Engineer: How does a nanobody grip a helical surface rich in carboxylates? They want polar partners, but water competes for them, and the nonpolar patches between them need covering too. The target is 4a-hydroxytetrahydrobiopterin dehydratase from Bacillaceae.

Target sequence: MILTKEEVEANIQDSQGWELSGEKWITKTYHLPTFPKAIQFVNSVADLAELRDHHPHITIDHKNVTIALSTLDEGGLTQKDFESAHAYDETSKKFM

Starting nanobody: QVQLVESGGGLAQAGGSLRLSCAASGRTSSTSIHAWFRQPPGKEREFVAAGNFRTGRTYYADSVKGRFTISRDNAKNTVYLQMNSLKPEDTAVYYCAAGGRFISFSAEGYAYWGQGTQVTVSS

Predicted starting complex, target first:
Amino acid sequence: MILTKEEVEANIQDSQGWELSGEKWITKTYHLPTFPKAIQFVNSVADLAELRDHHPHITIDHKNVTIALSTLDEGGLTQKDFESAHAYDETSKKFM
Amino acid sequence: QVQLVESGGGLAQAGGSLRLSCAASGRTSSTSIHAWFRQPPGKEREFVAAGNFRTGRTYYADSVKGRFTISRDNAKNTVYLQMNSLKPEDTAVYYCAAGGRFISFSAEGYAYWGQGTQVTVSS
């Protein structure tokens, strides 16, 4: 179910480092200590995306990884986007 | 596997105060989001307040902002709703709710619910 603007704003406030991009995306850039660690993080994100059946857009720029999340088939942001954001934040700790 | 029990409802005069309690038991370590909803007579259940007690952020419906405060006593696994400057329109059954990791202003965002406690504010 698509979240209201107010719900999106509230959950962004509770999701450190995540920002609204346009109306339908949330994004965060993770700064890993090395390129191999960045790749390890991306592999962990991929595993979580498969487990959750919800996949992000991923950009890798050397050791900086940008994750973008949206529920495009519903036309906006949903609980799945914020659940995935939380899961990615948690797994990122393993690689920092 | 979380059970919620509300208490502290009752009769108050307009301008008065009440404090509602929501005692949580079971596997409470997995629920960092707690909320209060209310159902006024003849109306749909509506959002009152929510807190993310992992981050400490709180959210309020415009109708109660500045008058109500949600808080949590972690030692007791108890969430409170302090209701000050009560008005007759605050009359409702108040429900405690709990969820996982993110805030919702709709009832559908919460997995666990209490039975409700009646609050009646007379003019």

Analyst: Nothing here is measured in a lab; structures and outcomes alike come from prediction. Numbering is sequential along each chain, with no antibody scheme.

In the binder's CDR2, Thr55 hydrogen-bonds to target Asp14, Arg57 forms a salt bridge with it, and Tyr59 rests on target Ala10. In CDR3, Arg101 through Phe105 meet the target's first helix and its stretch from Gln79 to His86. This design is our initial reference.

Engineer: What do T55A and R101Y do?

Analyst: The variant performs about level with the reference in silico and is not kept. Both positions lose their hydrogen bonds, but Ala55 packs against target Asp14 and Tyr101 against target His86. Those bonds look dispensable here, provided packing remains.

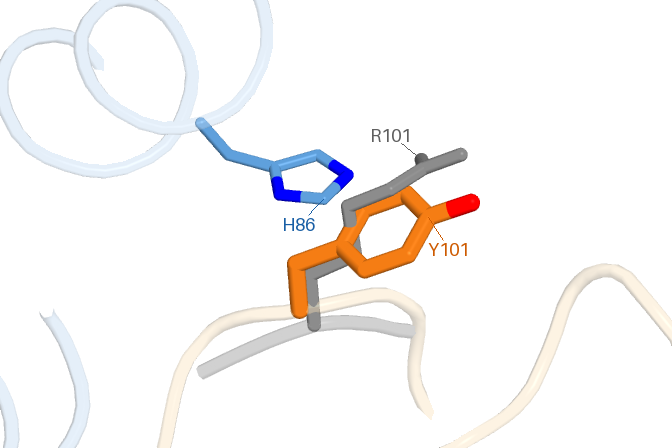
R101Y beside target His86, with the old side chain gray, the new one orange and target residues blue. The close-ups each come from a single predicted structure, whose polar contacts are dashed; the text goes by what most predictions agree on, which may be fewer bonds.

Engineer: And T55I with S106M?

Analyst: It underperforms badly. Isoleucine lacks the hydroxyl that Thr55 offers target Asp14, and methionine adds bulk where Ser106 only grazes target Glu7. The model cannot place this variant reliably, so the cause is unclear.

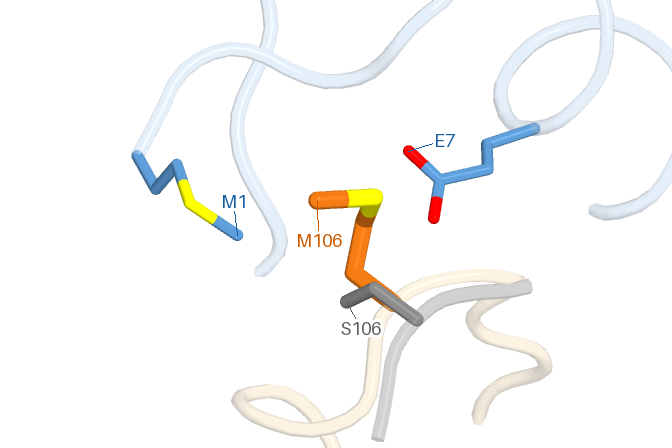
S106M near target Met1 and Glu7.

Engineer: What about S104T and F105I in CDR3?

Analyst: They underperform by a wide margin, with no dependable pose. Ser104 hydrogen-bonds to target Glu7, while Phe105 lies against target Glu6 and Glu7 and bonds to Glu7 through its backbone. Both replacements branch close to the backbone, which might disturb this fit.

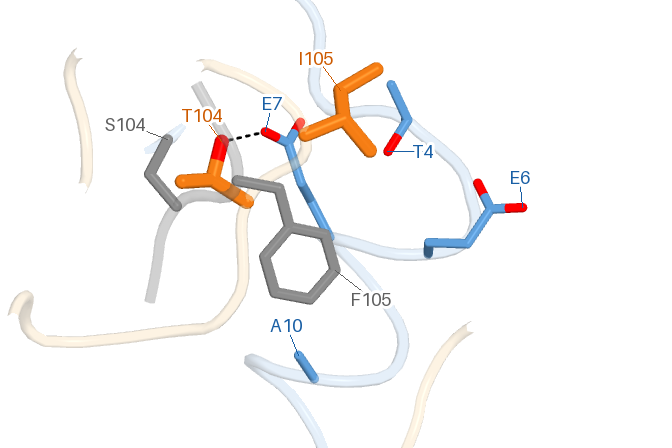
F105I and S104T with target Glu6, Glu7 and Ala10.

Engineer: Suppose we take R57K and F105S.

Analyst: That variant heavily underperforms, and its placement is uncertain. Lysine keeps the charge but lacks the guanidinium with which Arg57 can reach both target Asp14 and the backbone of Gln13. Serine removes the ring at 105. Either loss could matter.

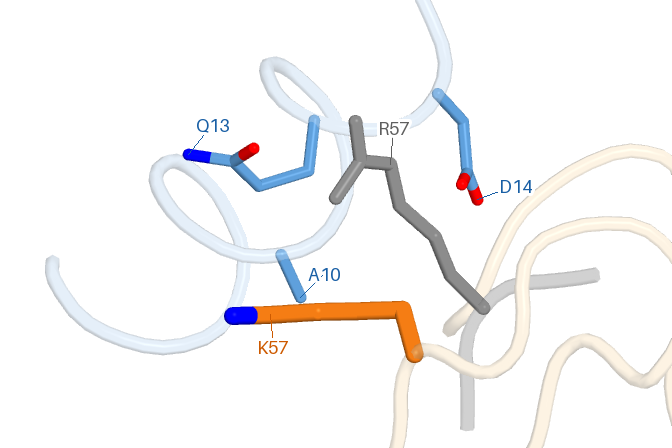
R57K near target Gln13 and Asp14.

Engineer: How do I103L and F105V fare?

Analyst: They underperform severely, and no convincing complex emerges. In the reference, Ile103 covers target Ala10 and makes a backbone hydrogen bond to target Asn11. Both mutations stay hydrophobic, so shape may matter as well as greasiness.

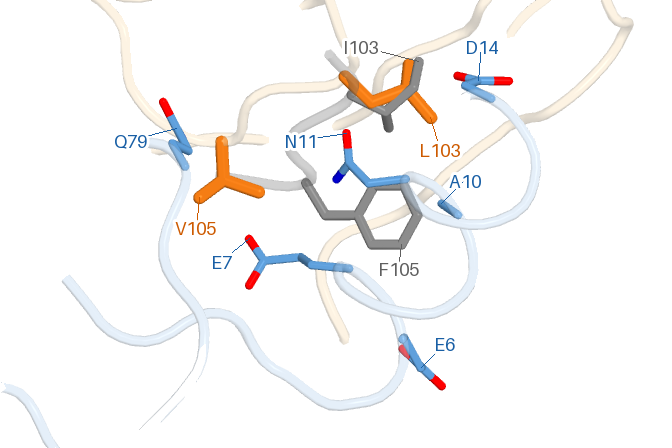
I103L and F105V with target Glu6, Glu7, Ala10 and Asn11.

Engineer: What happens with F102W and I103K?

Analyst: This pair greatly underperforms, with no trustworthy pose. Phe102 nestles among target Asn11, Gln79, Phe82 and Glu83, where tryptophan may be too large. Lysine, meanwhile, brings a charge to the nonpolar contact with target Ala10.

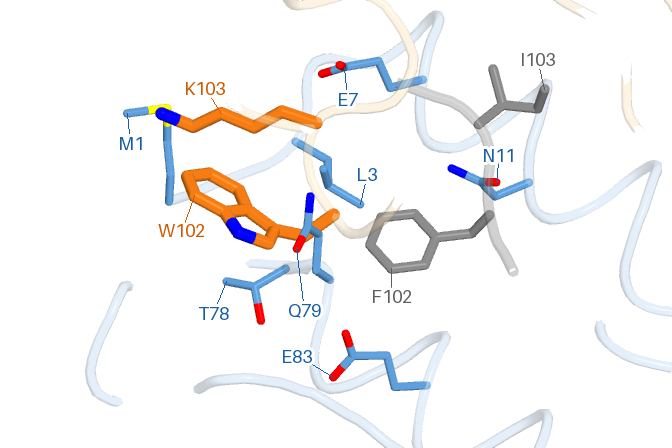
F102W and I103K, laid onto the earlier design's pose, near target Glu7, Asn11, Gln79 and Glu83.

Engineer: And T55I combined with I103L?

Analyst: It underperforms sharply. The hydroxyl facing target Asp14 goes, and the branching over target Ala10 shifts. With the pose unresolved, neither mutation can be singled out.

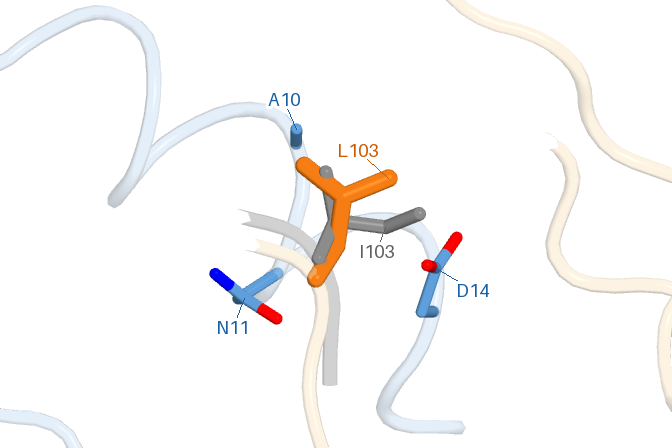
I103L near target Ala10, Asn11 and Asp14.

Engineer: What comes of Y59R with F105I?

Analyst: The variant underperforms by a long way and has no clear docking position. It removes the rings lying on target Ala10 and on Glu6 and Glu7. An added positive charge apparently does not compensate, even on this acidic surface.

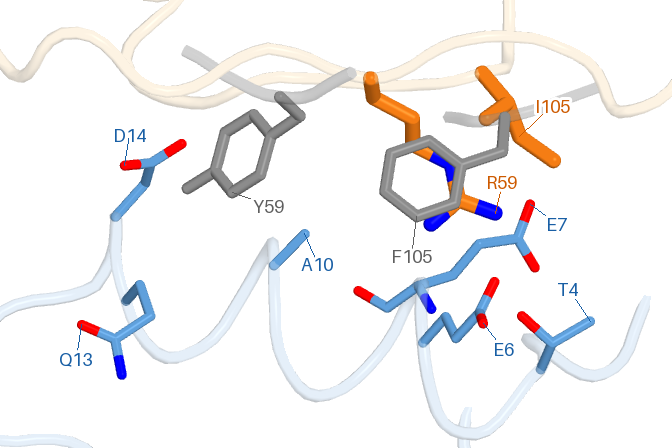
Y59R and F105I along target Glu6, Glu7, Ala10 and Gln13.

Engineer: How about T55N and E108L?

Analyst: They underperform, though less drastically. Asparagine could in principle still bond to target Asp14, and binder Glu108 only brushes target Met1. The original contacts explain little, and the new ones are too uncertain to read.

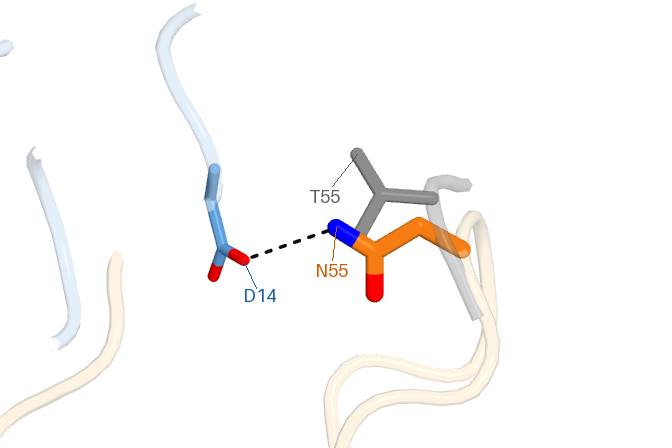
T55N beside target Asp14.

Engineer: Within CDR2, what do T55R and Y59V give?

Analyst: A variant that underperforms steeply, without a settled pose. Arginine might pair with target Asp14, but it is far longer than threonine, and valine may not reach target Ala10 as Tyr59 does.

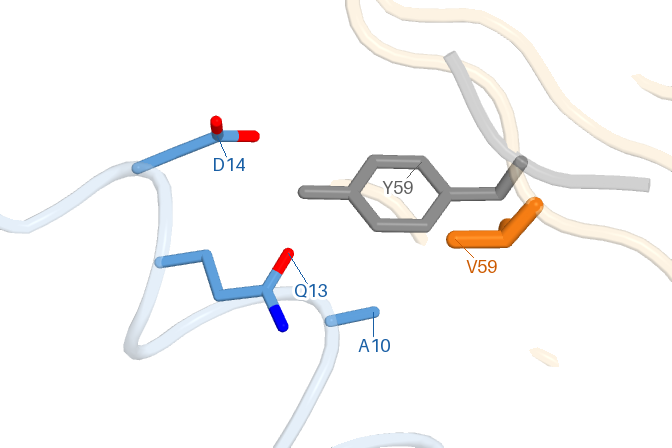
Y59V with target Ala10, Gln13 and Asp14.

Engineer: And T55V with I103L?

Analyst: This underperforms by a large margin, and its pose is unreliable. Valine keeps threonine's shape but cannot hydrogen-bond to target Asp14. Every variant carrying Leu103 has done poorly, which casts suspicion on it, though it never appears alone.

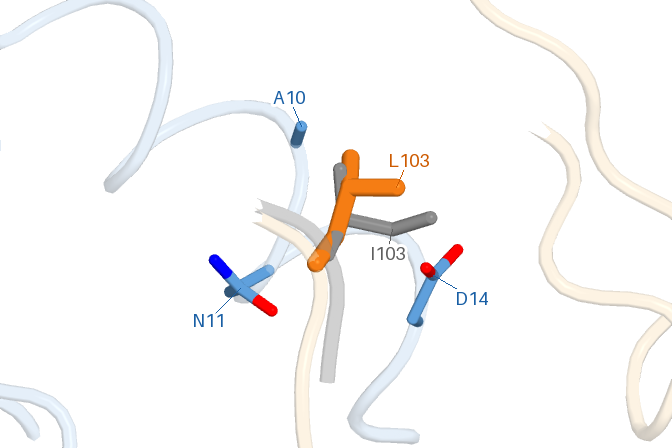
I103L with target Ala10, Asn11 and Asp14.

Engineer: What about T55I with S104R?

Analyst: It strongly outperforms in silico and becomes the reference. Where Ser104 offered a hydrogen bond, Arg104 forms a salt bridge with target Glu7, packs on Leu3 and hydrogen-bonds to Gln79. Ile55 trades its predecessor's bond for packing against target Gln13 and Asp14. Nearby, binder Arg54 gains a salt bridge to Asp14, and Tyr59 a hydrogen bond to Gln13.

Arginine's length and charge plausibly suit this spot, with its chain on the leucine and its tip at the carboxylate. The credit stays shared, though Ile55's earlier showings suggest that its value depends on its partners.

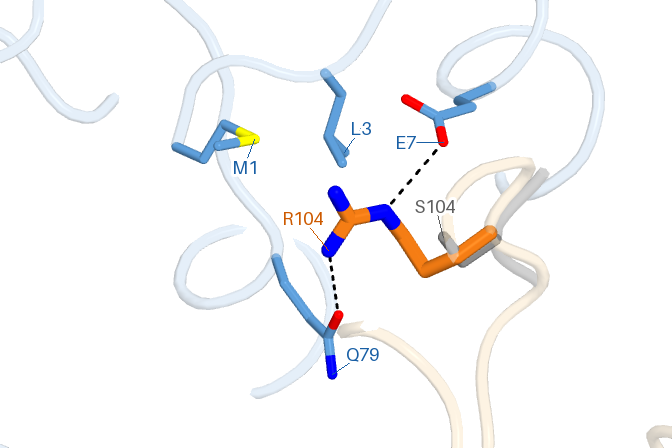
S104R among target Met1, Leu3, Glu7 and Gln79.

Engineer: What do G99A and A107V do from there?

Analyst: They clearly outperform, and this variant, still carrying Ile55 and Arg104, is the new reference. Neither CDR3 position touches the target consistently before or after, and Phe102 loses its packing on target Asn11. Contacts do not explain the gain; perhaps the larger side chains steady the loop.

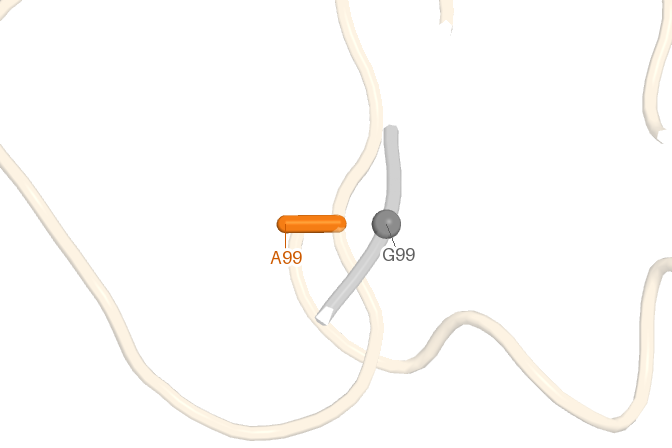
G99A, with no target residue close enough to be drawn.

Engineer: And I103M with F105W?

Analyst: That pair underperforms. Met103 keeps isoleucine's contacts, and Trp105 keeps phenylalanine's while extending to target Ala10. However, binder Phe102 stops packing on target His86, and Arg104 stops packing on target Glu7. The replacements may nudge their neighbours out of place.

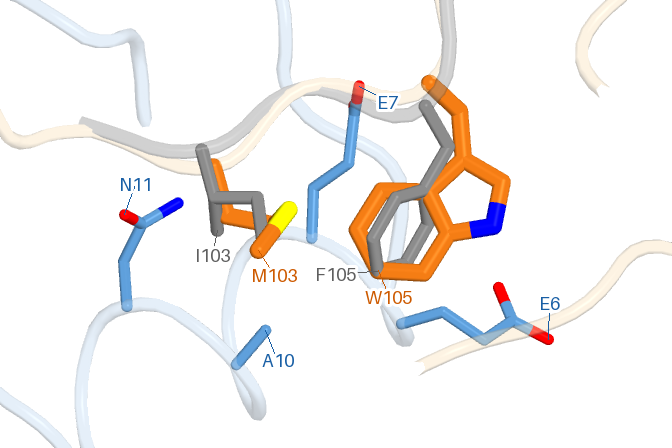
F105W and I103M with target Glu6, Glu7, Ala10 and Asn11.

Engineer: What if I55T and V107A restore those starting residues?

Analyst: The variant falls far short, underperforming despite keeping Arg104. Thr55 regains its hydrogen bond to target Asp14, while Val107 and Ala107 alike make no steady contact. Binder Arg57 takes up a salt bridge to Asp14, but Arg54 and Arg101 lose theirs, and Phe102 leaves target His86. Ile55, Val107 or both seem to support the favored arrangement.

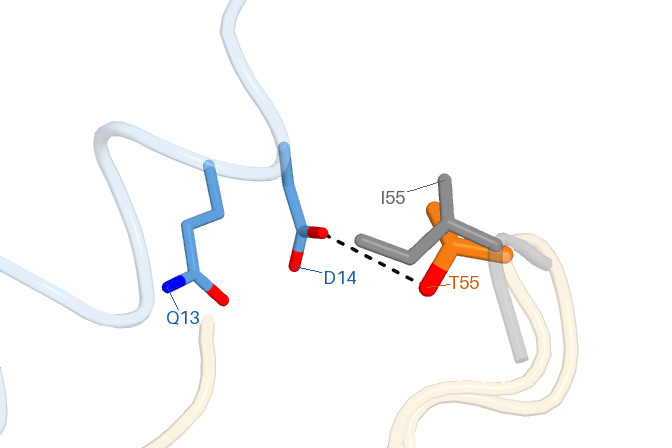
I55T beside target Gln13 and Asp14.

Engineer: How do I55Y and Y59T compare?

Analyst: They underperform heavily. Tyr55 packs on target Asp14 but no longer on Gln13. Thr59 hardly reaches target Ala10 and lacks tyrosine's bond to Gln13. Binder Arg57 again replaces Arg54 and Arg101 at Asp14, and Phe102 gains target Leu3 while losing Glu83, suggesting a shift across the interface.

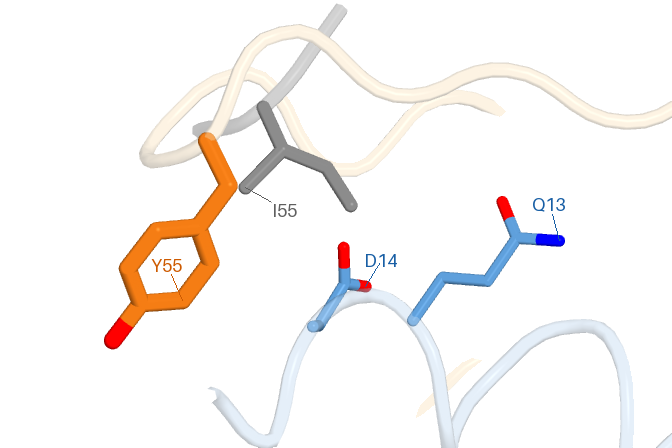
I55Y beside target Gln13 and Asp14.

Engineer: What about F102Y and I103E?

Analyst: The result is a variant that severely underperforms and cannot be placed with confidence. Tyrosine adds a hydroxyl where Phe102 fits against target Gln79, Phe82, Glu83 and His86. Glutamate replaces the nonpolar cover on target Ala10 and may be repelled by the surrounding carboxylates.

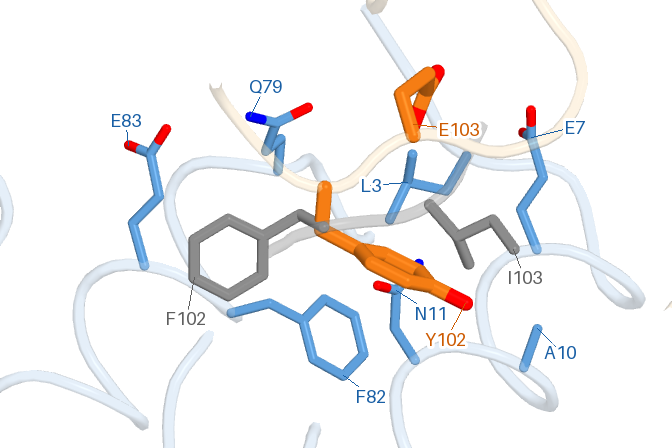
F102Y and I103E, laid onto the earlier design's pose, near target Ala10, Asn11, Phe82 and Glu83.

Engineer: And I103W with F105I?

Analyst: It underperforms greatly, with no credible pose. A bulky ring arrives over target Ala10, while the ring on target Glu6 and Glu7 disappears. Crowding at one position and lost coverage at the other are both plausible.

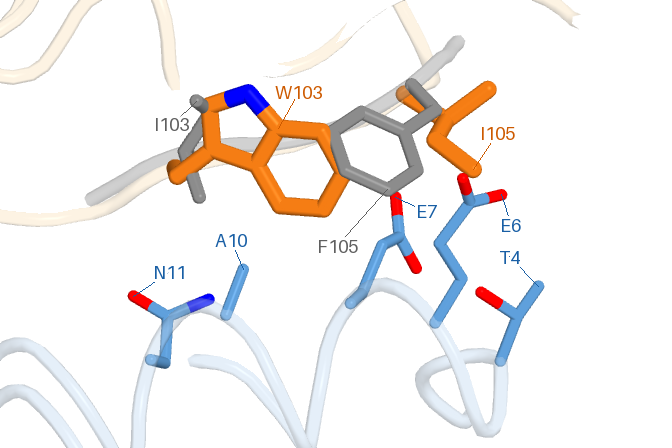
I103W and F105I with target Glu6, Glu7, Ala10 and Asn11.

Engineer: What do R54A and I55K do?

Analyst: They underperform by a wide margin. Ala54 loses the salt bridge to target Asp14, and Lys55 packs there without replacing it. Binder Arg57 steps in, but Arg101 loses its bridge too, and Tyr59 its bond to target Gln13. Moving the positive charge along by one residue does not appear to preserve the network.

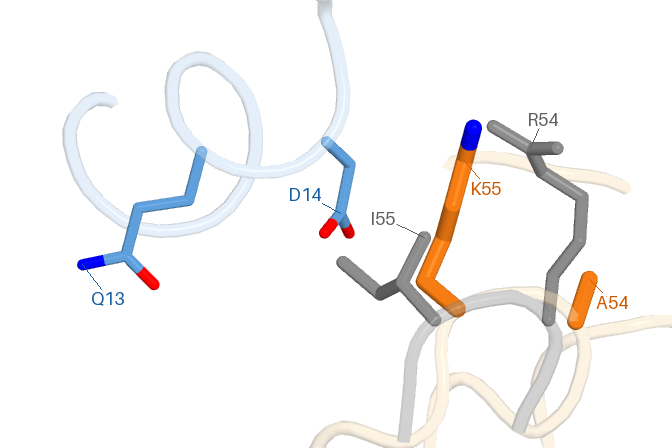
I55K and R54A near target Gln13 and Asp14.

Engineer: Which design comes out best overall?

Analyst: The one carrying T55I, G99A, S104R and A107V. It far outperforms the start in silico, and its interface is predicted with confidence.

Final nanobody: QVQLVESGGGLAQAGGSLRLSCAASGRTSSTSIHAWFRQPPGKEREFVAAGNFRIGRTYYADSVKGRFTISRDNAKNTVYLQMNSLKPEDTAVYYCAAAGRFIRFSVEGYAYWGQGTQVTVSS

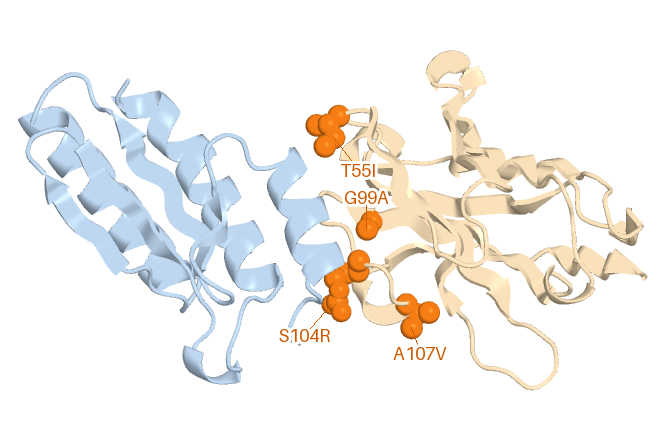
The whole final complex, with the target pale blue, the binder pale orange and side chains that differ from the start as orange spheres.

Engineer: So what does this target want from a binder?

Analyst: The predictions favor well-placed positive charges with closely fitted packing between them. Target Asp14 takes salt bridges from binder Arg54 and Arg101 and a hydrogen bond from Asn52, with nonpolar Ile55 packed alongside. Arg101 also bonds to target His86, and the long Arg104 pairs with target Glu7 while covering Leu3.

For packing, they favor Phe102 against target Gln79, Phe82, Glu83 and His86, Ile103 and Tyr59 over target Ala10, and Phe105 along target Glu6 and Glu7. The backbones of Ile103 and Phe105 also bond to the target. Small nonpolar residues at binder positions 99 and 107 may help indirectly.

They disfavor removing the rings at binder positions 59 and 105, enlarging Phe102, charging or reshaping Ile103, and CDR2 changes that pull Arg54 off target Asp14. Because the mutations come in pairs, these preferences are inferences, and real binding remains untested.